Researcher: The target is a HEAT repeat domain-containing protein from Rhodopirellula sp. SM50: MFPVFFYFAFVRGEILKTHIQNLVKGDSKARIHALKCIESEGFVASVGNAAQRDERVIPAVVGALVEDKNPEVRSEAQATLVRLGSRTDNRSVFHRVIRDELKLHDEYDASAVNEVLQRIGPDPLEMD

The starting binder is a nanobody of 112 residues: EVQLVESGGGLVQAGGSLRLSCVASGIKNRPYVLAWYRQPPGNERDWVATIFSGFTFDADSVKGRFTVSRDNAKNTLYLQMNSLEPEDTATYYCWDQQRDIWGQGTLVTVSS

Computed backbone of the complex, before any changes:
């Protein structure tokens, strides 16, 4: 059980890393495919979320949303962020990681990001 | 009008080291995703390494030997190549993914 568990967790980590790599080095078809895979990492036993398994996931998908010149990639990245955010165990962390990543981008269309944040719900730490 | 210019290539003996540079010019926004590719003589371009958001990815063939980094203040991407092998002989290109812009390349020749 214990060795099988570590192997299974290791294999999922390597597969996720491959999708992140394709998102940052592939052509437009590969980037769209990687986004769909990141969103649907379905062999994780119905728990966990790609964003929670690898700290690079949210930065990579945000980068695709705000920097990719292909509108189809941007649209898929938006859908992926909504799905990851809807499945997160910690919405405050999800908001913070997105905001911290956006500080690294000089110019971007804030409306696309705001739509994602609106669809996943408000940051609980900003309630009052 | 955005241009990428590679430099630092040359002839080096096997086991040696080289550091390549890629300077981005003519831009208002710094590149977010930058990558190194290489084209061995008579072959297609192969991915070498990518950097984004402070994270790096590298091909299995160069893992542990090559290190990609960048200096955002200078809009410069670097590739530190150690333990060079003759199979590393290629023209090395940098690529700005967002703008789909390639440099003209710098030749690296590793002699045995």
């Amino acid at each position: 059980m214990f060795p099988v568990f570590f192997y299974f967790a290791f294999v999922r980590g390597e597969i996720l890393k491959t999708h992140i790599q394709n998102l940052v080095k592939g052509d437009s078809k590969a980037r769209i495919h990687a986004l769909k895979c990141i969103e649907s990492e379905g062999f994780v036993a119905s728990v966990g979320n790609a964003a929670q398994r690898d700290e690079r996931v949210i930065p990579a998908v945000v980068g695709a949303l705000v920097e990719d010149k292909n509108p189809e990639v941007r649209s898929e990245a938006q859908a992926t962020l909504v799905r990851l955010g809807s499945r997160t165990d910690n919405r405050s962390v999800f908001h913070r990681v997105i905001r911290d990543e956006l500080k690294l981008h000089d110019e971007y269309d804030a409306s696309a990001v705001n739509e994602v944040l609106q669809r996943i719900g408000p940051d609980p730490l900003e309630m009052d | 009008e955005v241009q990428l210019v590679e430099s630092g290539g040359g002839l080096v003996q096997a086991g040696g080291s080289l550091r390549l540079s890629c300077v981005a010019s003519g831009i208002k926004n710094r590149p977010y995703v930058l990558a190194w590719y290489r084209q061995p003589p008579g072959n297609e371009r192969d991915w070498v390494a990518t950097i984004f958001s402070g994270f790096t990815f590298d091909a299995d063939s160069v893992k542990g030997r090559f290190t990609v980094s960048r200096d955002n203040a200078k809009n410069t991407l670097y590739l530190q190549m150690n333990s060079l092998e003759p199979e590393d002989t290629a023209t090395y290109y940098c690529w700005d993914q967002q703008r789909d812009i390639w440099g003209q390349g710098t030749l690296v020749t590793v002699s045995s």

How does it sit on the target?

Modeller: It has no reliably predicted placement. Every structure and outcome here reflects a computed view of the interface, not a laboratory measurement. Residues are numbered sequentially along each chain, without an antibody numbering scheme.

Researcher: With the start as the running best, does S53->E in the binder's CDR2 retain less affinity?

Modeller: Yes, it is predicted to retain less. A small hydroxyl side chain becomes a longer, negatively charged one, but neither design has a dependable pose, so contacts cannot explain the drop.

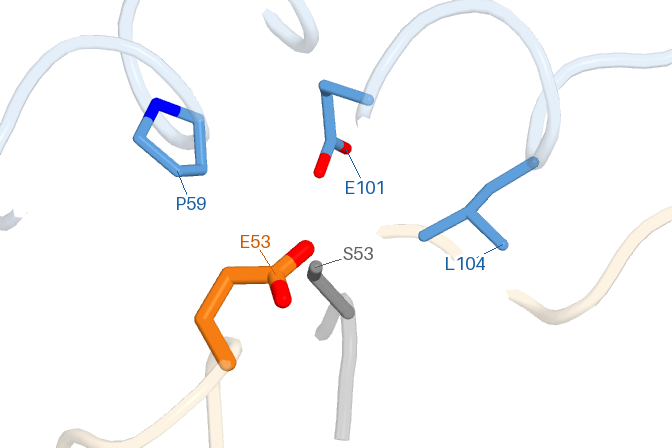
The binder's S53->E, with the old side chain gray, the new one orange, and target residues P59, E101 and L104 blue. Throughout, dashed lines are the polar contacts of just the one model drawn; the discussion ignores those that don't recur across predictions.

Researcher: In which direction does Y32->V, in CDR1, shift affinity?

Modeller: Downward, by prediction. Valine gives up tyrosine's aromatic ring and hydroxyl for a short, branched side chain. With the binder's placement uncertain before and after, I cannot say which feature matters.

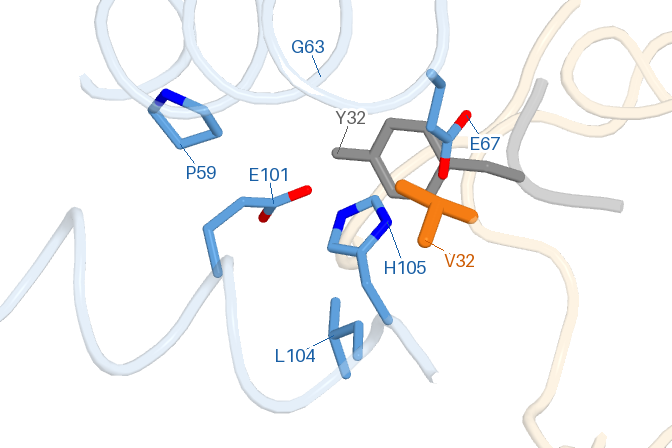
Y32->V on the binder, with target residues including P59, G63, E67 and H105.

Researcher: How does F55->I, in CDR2, rank against the running best?

Modeller: Below it in predicted binding. The side chain stays hydrophobic but loses its flat ring. That may indicate a preference for shape, though there is no trustworthy pose to check it against.

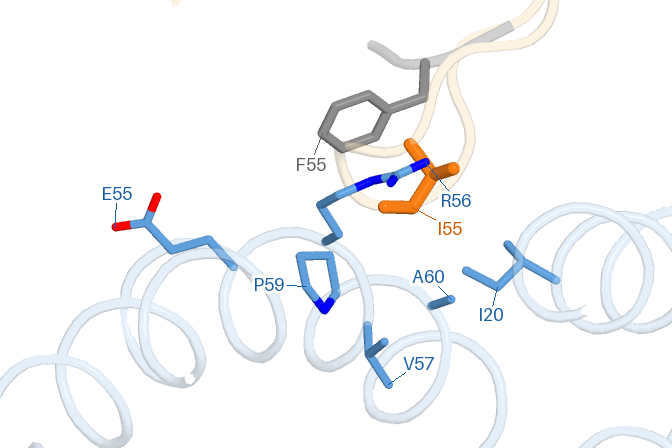
F55->I on the binder, with target residues including E55, R56 and P59.

Researcher: Should the design with S53->D bind worse than the running best?

Modeller: Yes, it is expected to bind worse, and its pose is unresolved. Both acidic replacements fall below serine, so negative charge may be unwelcome at this CDR2 position whatever the side chain's length.

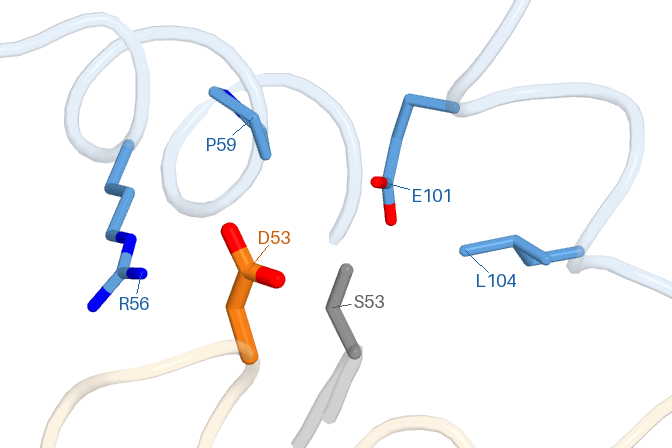
S53->D on the binder, with the target's R56, P59, E101 and L104.

Researcher: Does F52->Y, also in CDR2, retain less affinity?

Modeller: Yes, the modelled affinity is lower. Tyrosine keeps the ring and adds a hydroxyl, which can be costly to bury without a partner. Neither design is placed firmly enough to show whether that happens here.

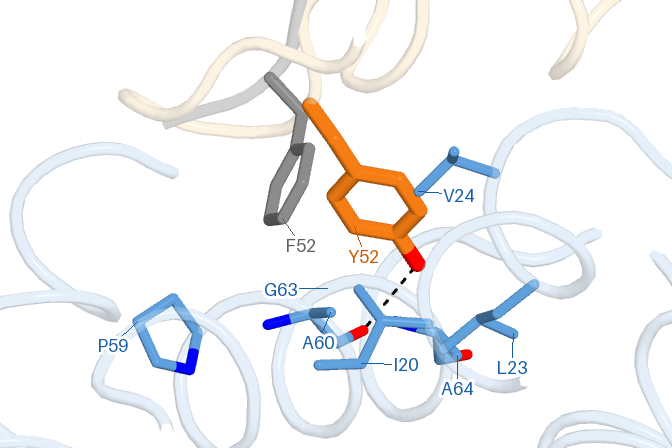
F52->Y on the binder, with target residues including V24, P59 and A60.

Researcher: Predict which way D100->W, in CDR3, moves affinity.

Modeller: Downward; predicted affinity drops. Exchanging a small acid for a bulky aromatic offers more surface for packing, yet the binder still finds no definite position, and the cause of the drop stays open.

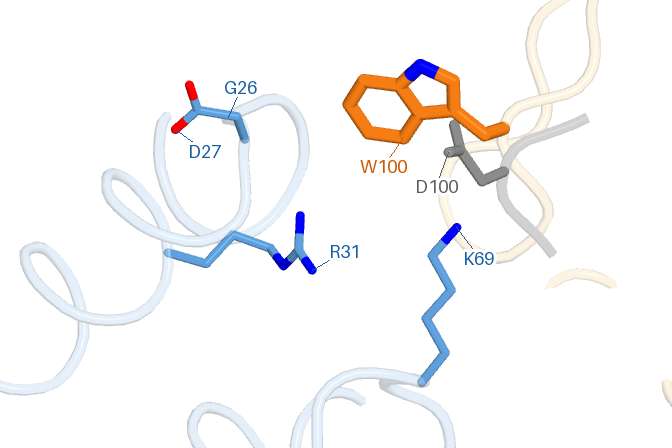
D100->W on the binder, with the target's G26, D27, R31 and K69.

Researcher: Where does F55->L stand against the running best?

Modeller: Below it in computed binding. There are no reliable contacts to compare, but leucine, like isoleucine, is hydrophobic without being aromatic. I infer that hydrophobicity alone does not substitute for the binder's F55.

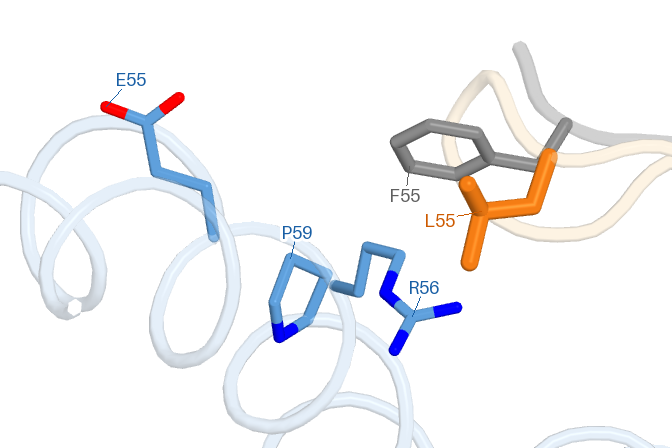
F55->L on the binder, with the target's E55, R56 and P59.

Researcher: Should we expect Q97->Y, in CDR3, to bind worse?

Modeller: Yes, the prediction is worse than the running best. A flexible amide gives way to a large aromatic side chain. The placement is doubtful with either, so no particular contact accounts for the result.

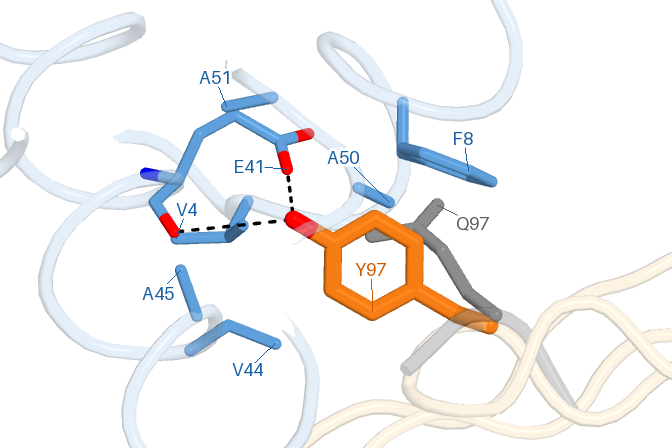
Q97->Y, with the old binder laid onto the new pose and target residues including F8, E41 and V44.

Researcher: Does the design with F55->N retain less affinity?

Modeller: Yes, it is predicted to hold less, again without a settled pose. Asparagine is smaller and polar. What it shares with isoleucine and leucine is the missing ring, which may be the common cause.

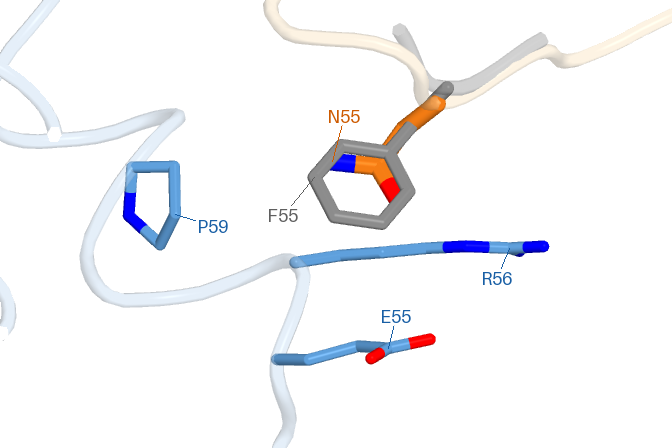
F55->N on the binder, with the target's E55, R56 and P59.

Researcher: Which way does F52->L shift affinity?

Modeller: Neither way; predicted affinity is about unchanged. This design does have a defined pose, with the binder's L52 resting against the target's V24 and A60, small hydrophobic helix residues that suit leucine. That brings no clear advantage, so the start remains the running best.

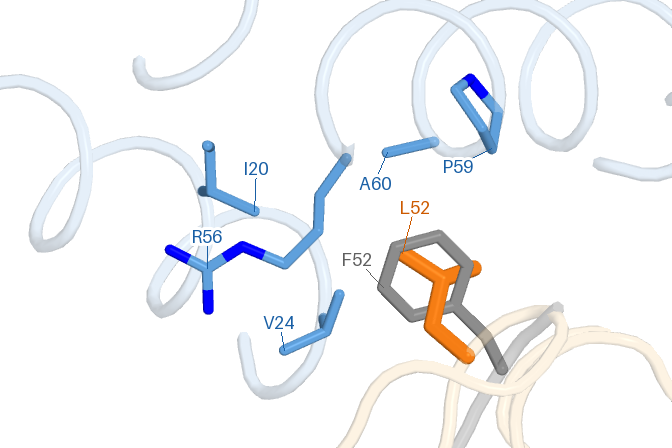
F52->L on the binder, with target residues including V24, P59 and A60.

Researcher: How should Q97->R be ranked against the running best?

Modeller: Above it in predicted binding. Where the glutamine design has no clear placement, the binder's R97 lies against the target's V24 and hydrogen bonds to its backbone. Arginine's reach and hydrogen bond donors may anchor CDR3 in a way that glutamine and tyrosine do not. It also comes near the target's positively charged R31, apparently at a tolerable cost. Q97->R is carried forward.

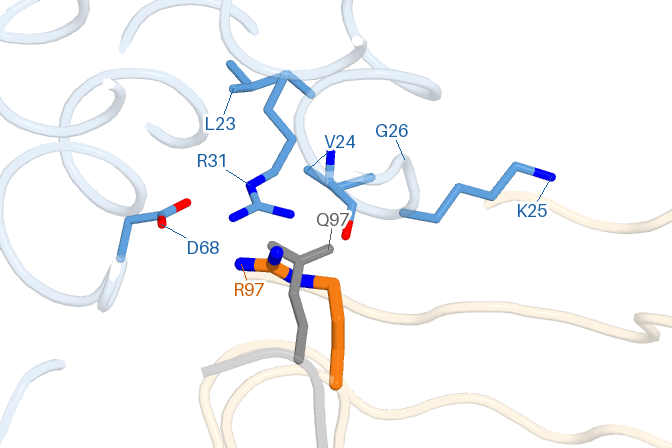
Q97->R on the binder, with target residues including L23, V24, R31 and D68.

Researcher: On that background, should F57->D in CDR2 bind worse?

Modeller: No, it is predicted to bind far better. The binder's F57 presses against the target's I20, Q21, V24 and R56, and D57 trades that packing for a hydrogen bond to Q21. Elsewhere, the binder's R30 now meets the target's L104 and the binder's W95 meets the target's K25, while the binder's Y32 loses a hydrogen bond to the target backbone at P59. A small polar residue may suit this partly polar patch and let the other loops seat better. F57->D joins Q97->R in the running best.

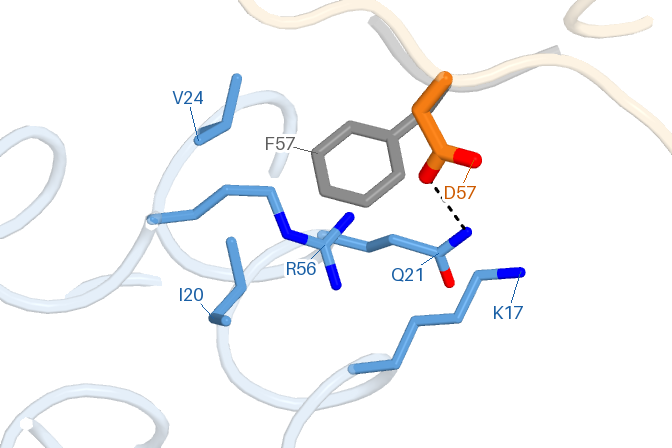
F57->D on the binder, with the target's K17, I20, Q21, V24 and R56.

Researcher: Does F55->R retain less affinity than this running best?

Modeller: Yes, its computed affinity is lower. Like phenylalanine, the binder's R55 lies along the target's E55, R56 and P59, and it adds salt bridges to the target's E55 and E101. The binder's D57 gains packing against the target's Q21, but the binder's R97 loses a hydrogen bond to the target backbone at L23. Charges must shed water to pair, so the bridges may not repay the loss of that bond and of the ring. The binder keeps F55.

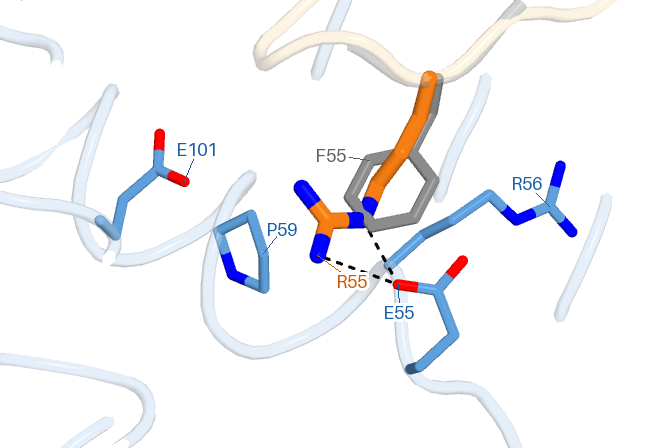
F55->R on the binder, with the target's E55, R56, P59 and E101.

Researcher: Predict the direction for N29->S, in CDR1.

Modeller: Neither direction; affinity is expected to stay about the same. Asparagine and serine both touch D106 in a target loop, so either small polar side chain seems adequate. The running best keeps N29.

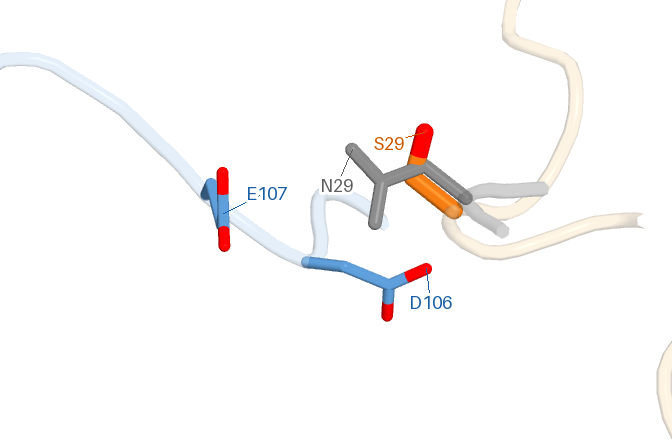
N29->S on the binder, with the target's D106 and E107.

Researcher: How does D57->L rank against the running best?

Modeller: Below it in modelled binding. Leucine contacts the target's I20 and Q21 but cannot make aspartate's hydrogen bond to Q21. The binder's Y32 regains its bond to the target backbone at P59, while the binder's R30 loses one to the target backbone at L104, and the binder's R97 loses a salt bridge with the target's D68. Both leucine and phenylalanine trail aspartate, suggesting that hydrophobic bulk here shifts the binder at the expense of other contacts. D57 stays.

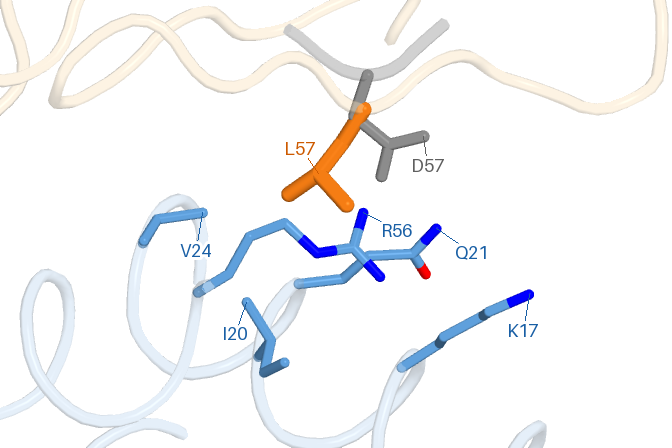
D57->L on the binder, with the target's K17, I20, Q21, V24 and R56.

Researcher: With R97 and D57 in the binder, should F55->I bind worse than the running best?

Modeller: Yes, it is predicted to bind far worse. The binder's F55 sits against the target's E55, R56 and P59, whereas the isoleucine design has no reliable pose at all. Isoleucine branches close to the backbone and probably cannot reproduce the ring's broad contact. F55 is retained.

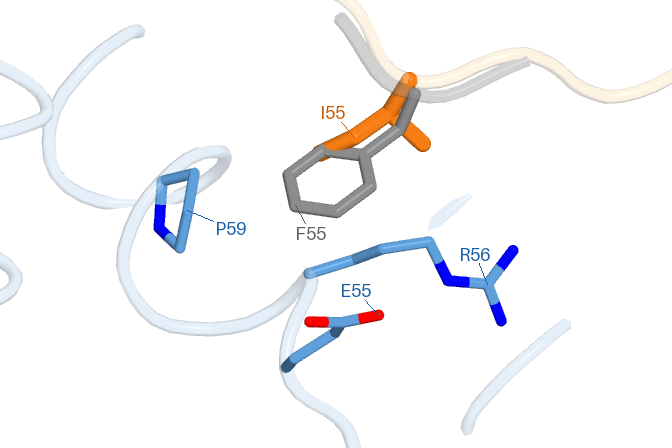
F55->I, with the variant laid onto the earlier design's pose beside the target's E55, R56 and P59.

Researcher: Does G54->R, in CDR2, retain less affinity?

Modeller: No, it is predicted to hold more. Glycine makes no consistent contact with the target, while the binder's R54 forms a salt bridge with E55 in a target loop. The binder's Q98 also gains contact with the target's K69. The likely advantage over F55->R is that arginine reaches the same acid without sacrificing the neighbouring ring. G54->R is carried forward.

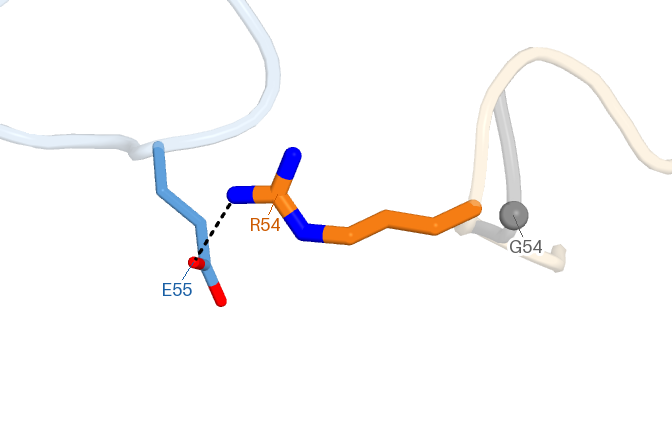
G54->R on the binder, with the target's E55.

Researcher: Which design is best overall?

Modeller: The one combining Q97->R, F57->D and G54->R. It ranks far above the start in predicted binding, and its interface is modelled with confidence. Its sequence is: EVQLVESGGGLVQAGGSLRLSCVASGIKNRPYVLAWYRQPPGNERDWVATIFSRFTDDADSVKGRFTVSRDNAKNTLYLQMNSLEPEDTATYYCWDRQRDIWGQGTLVTVSS

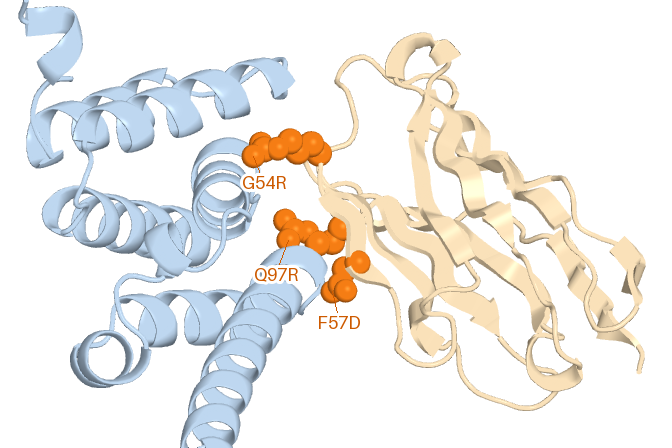
The whole final complex, with the target pale blue, the binder pale orange, and the binder's R54, D57 and R97 side chains as orange spheres.

Researcher: What does this target want from a binder?

Modeller: The predictions favor hydrophobic packing on the target's helices, surrounded by well-placed polar contacts. In CDR2, they favor phenylalanine at 55 against the target's E55, R56 and P59, and phenylalanine or leucine at 52 against the target's V24 and A60. Beside these, they favor arginine at binder position 54 to pair with the target's E55, and aspartate at 57 to hydrogen bond with the target's Q21. In CDR3, they favor arginine at 97, which reaches the target backbone at L23 and V24 and pairs with the target's D68.

Unchanged binder residues complete the modelled interface. R30 forms a salt bridge with the target's D106, Y32 hydrogen bonds to the target backbone at A60 and A64, and Q98 hydrogen bonds to the target's E67. The binder's S53 hydrogen bonds to the target's E101, which an acid in its place might repel. Binder position 29 accepts asparagine or serine.

The predictions disfavor hydrophobic bulk at binder position 57 and giving up the ring at 55, even for extra salt bridges. They also disfavor acids at 53, valine at 32, tyrosine at 52 or 97, and tryptophan at 100, although those comparisons come from designs without a dependable pose, so their causes are less certain.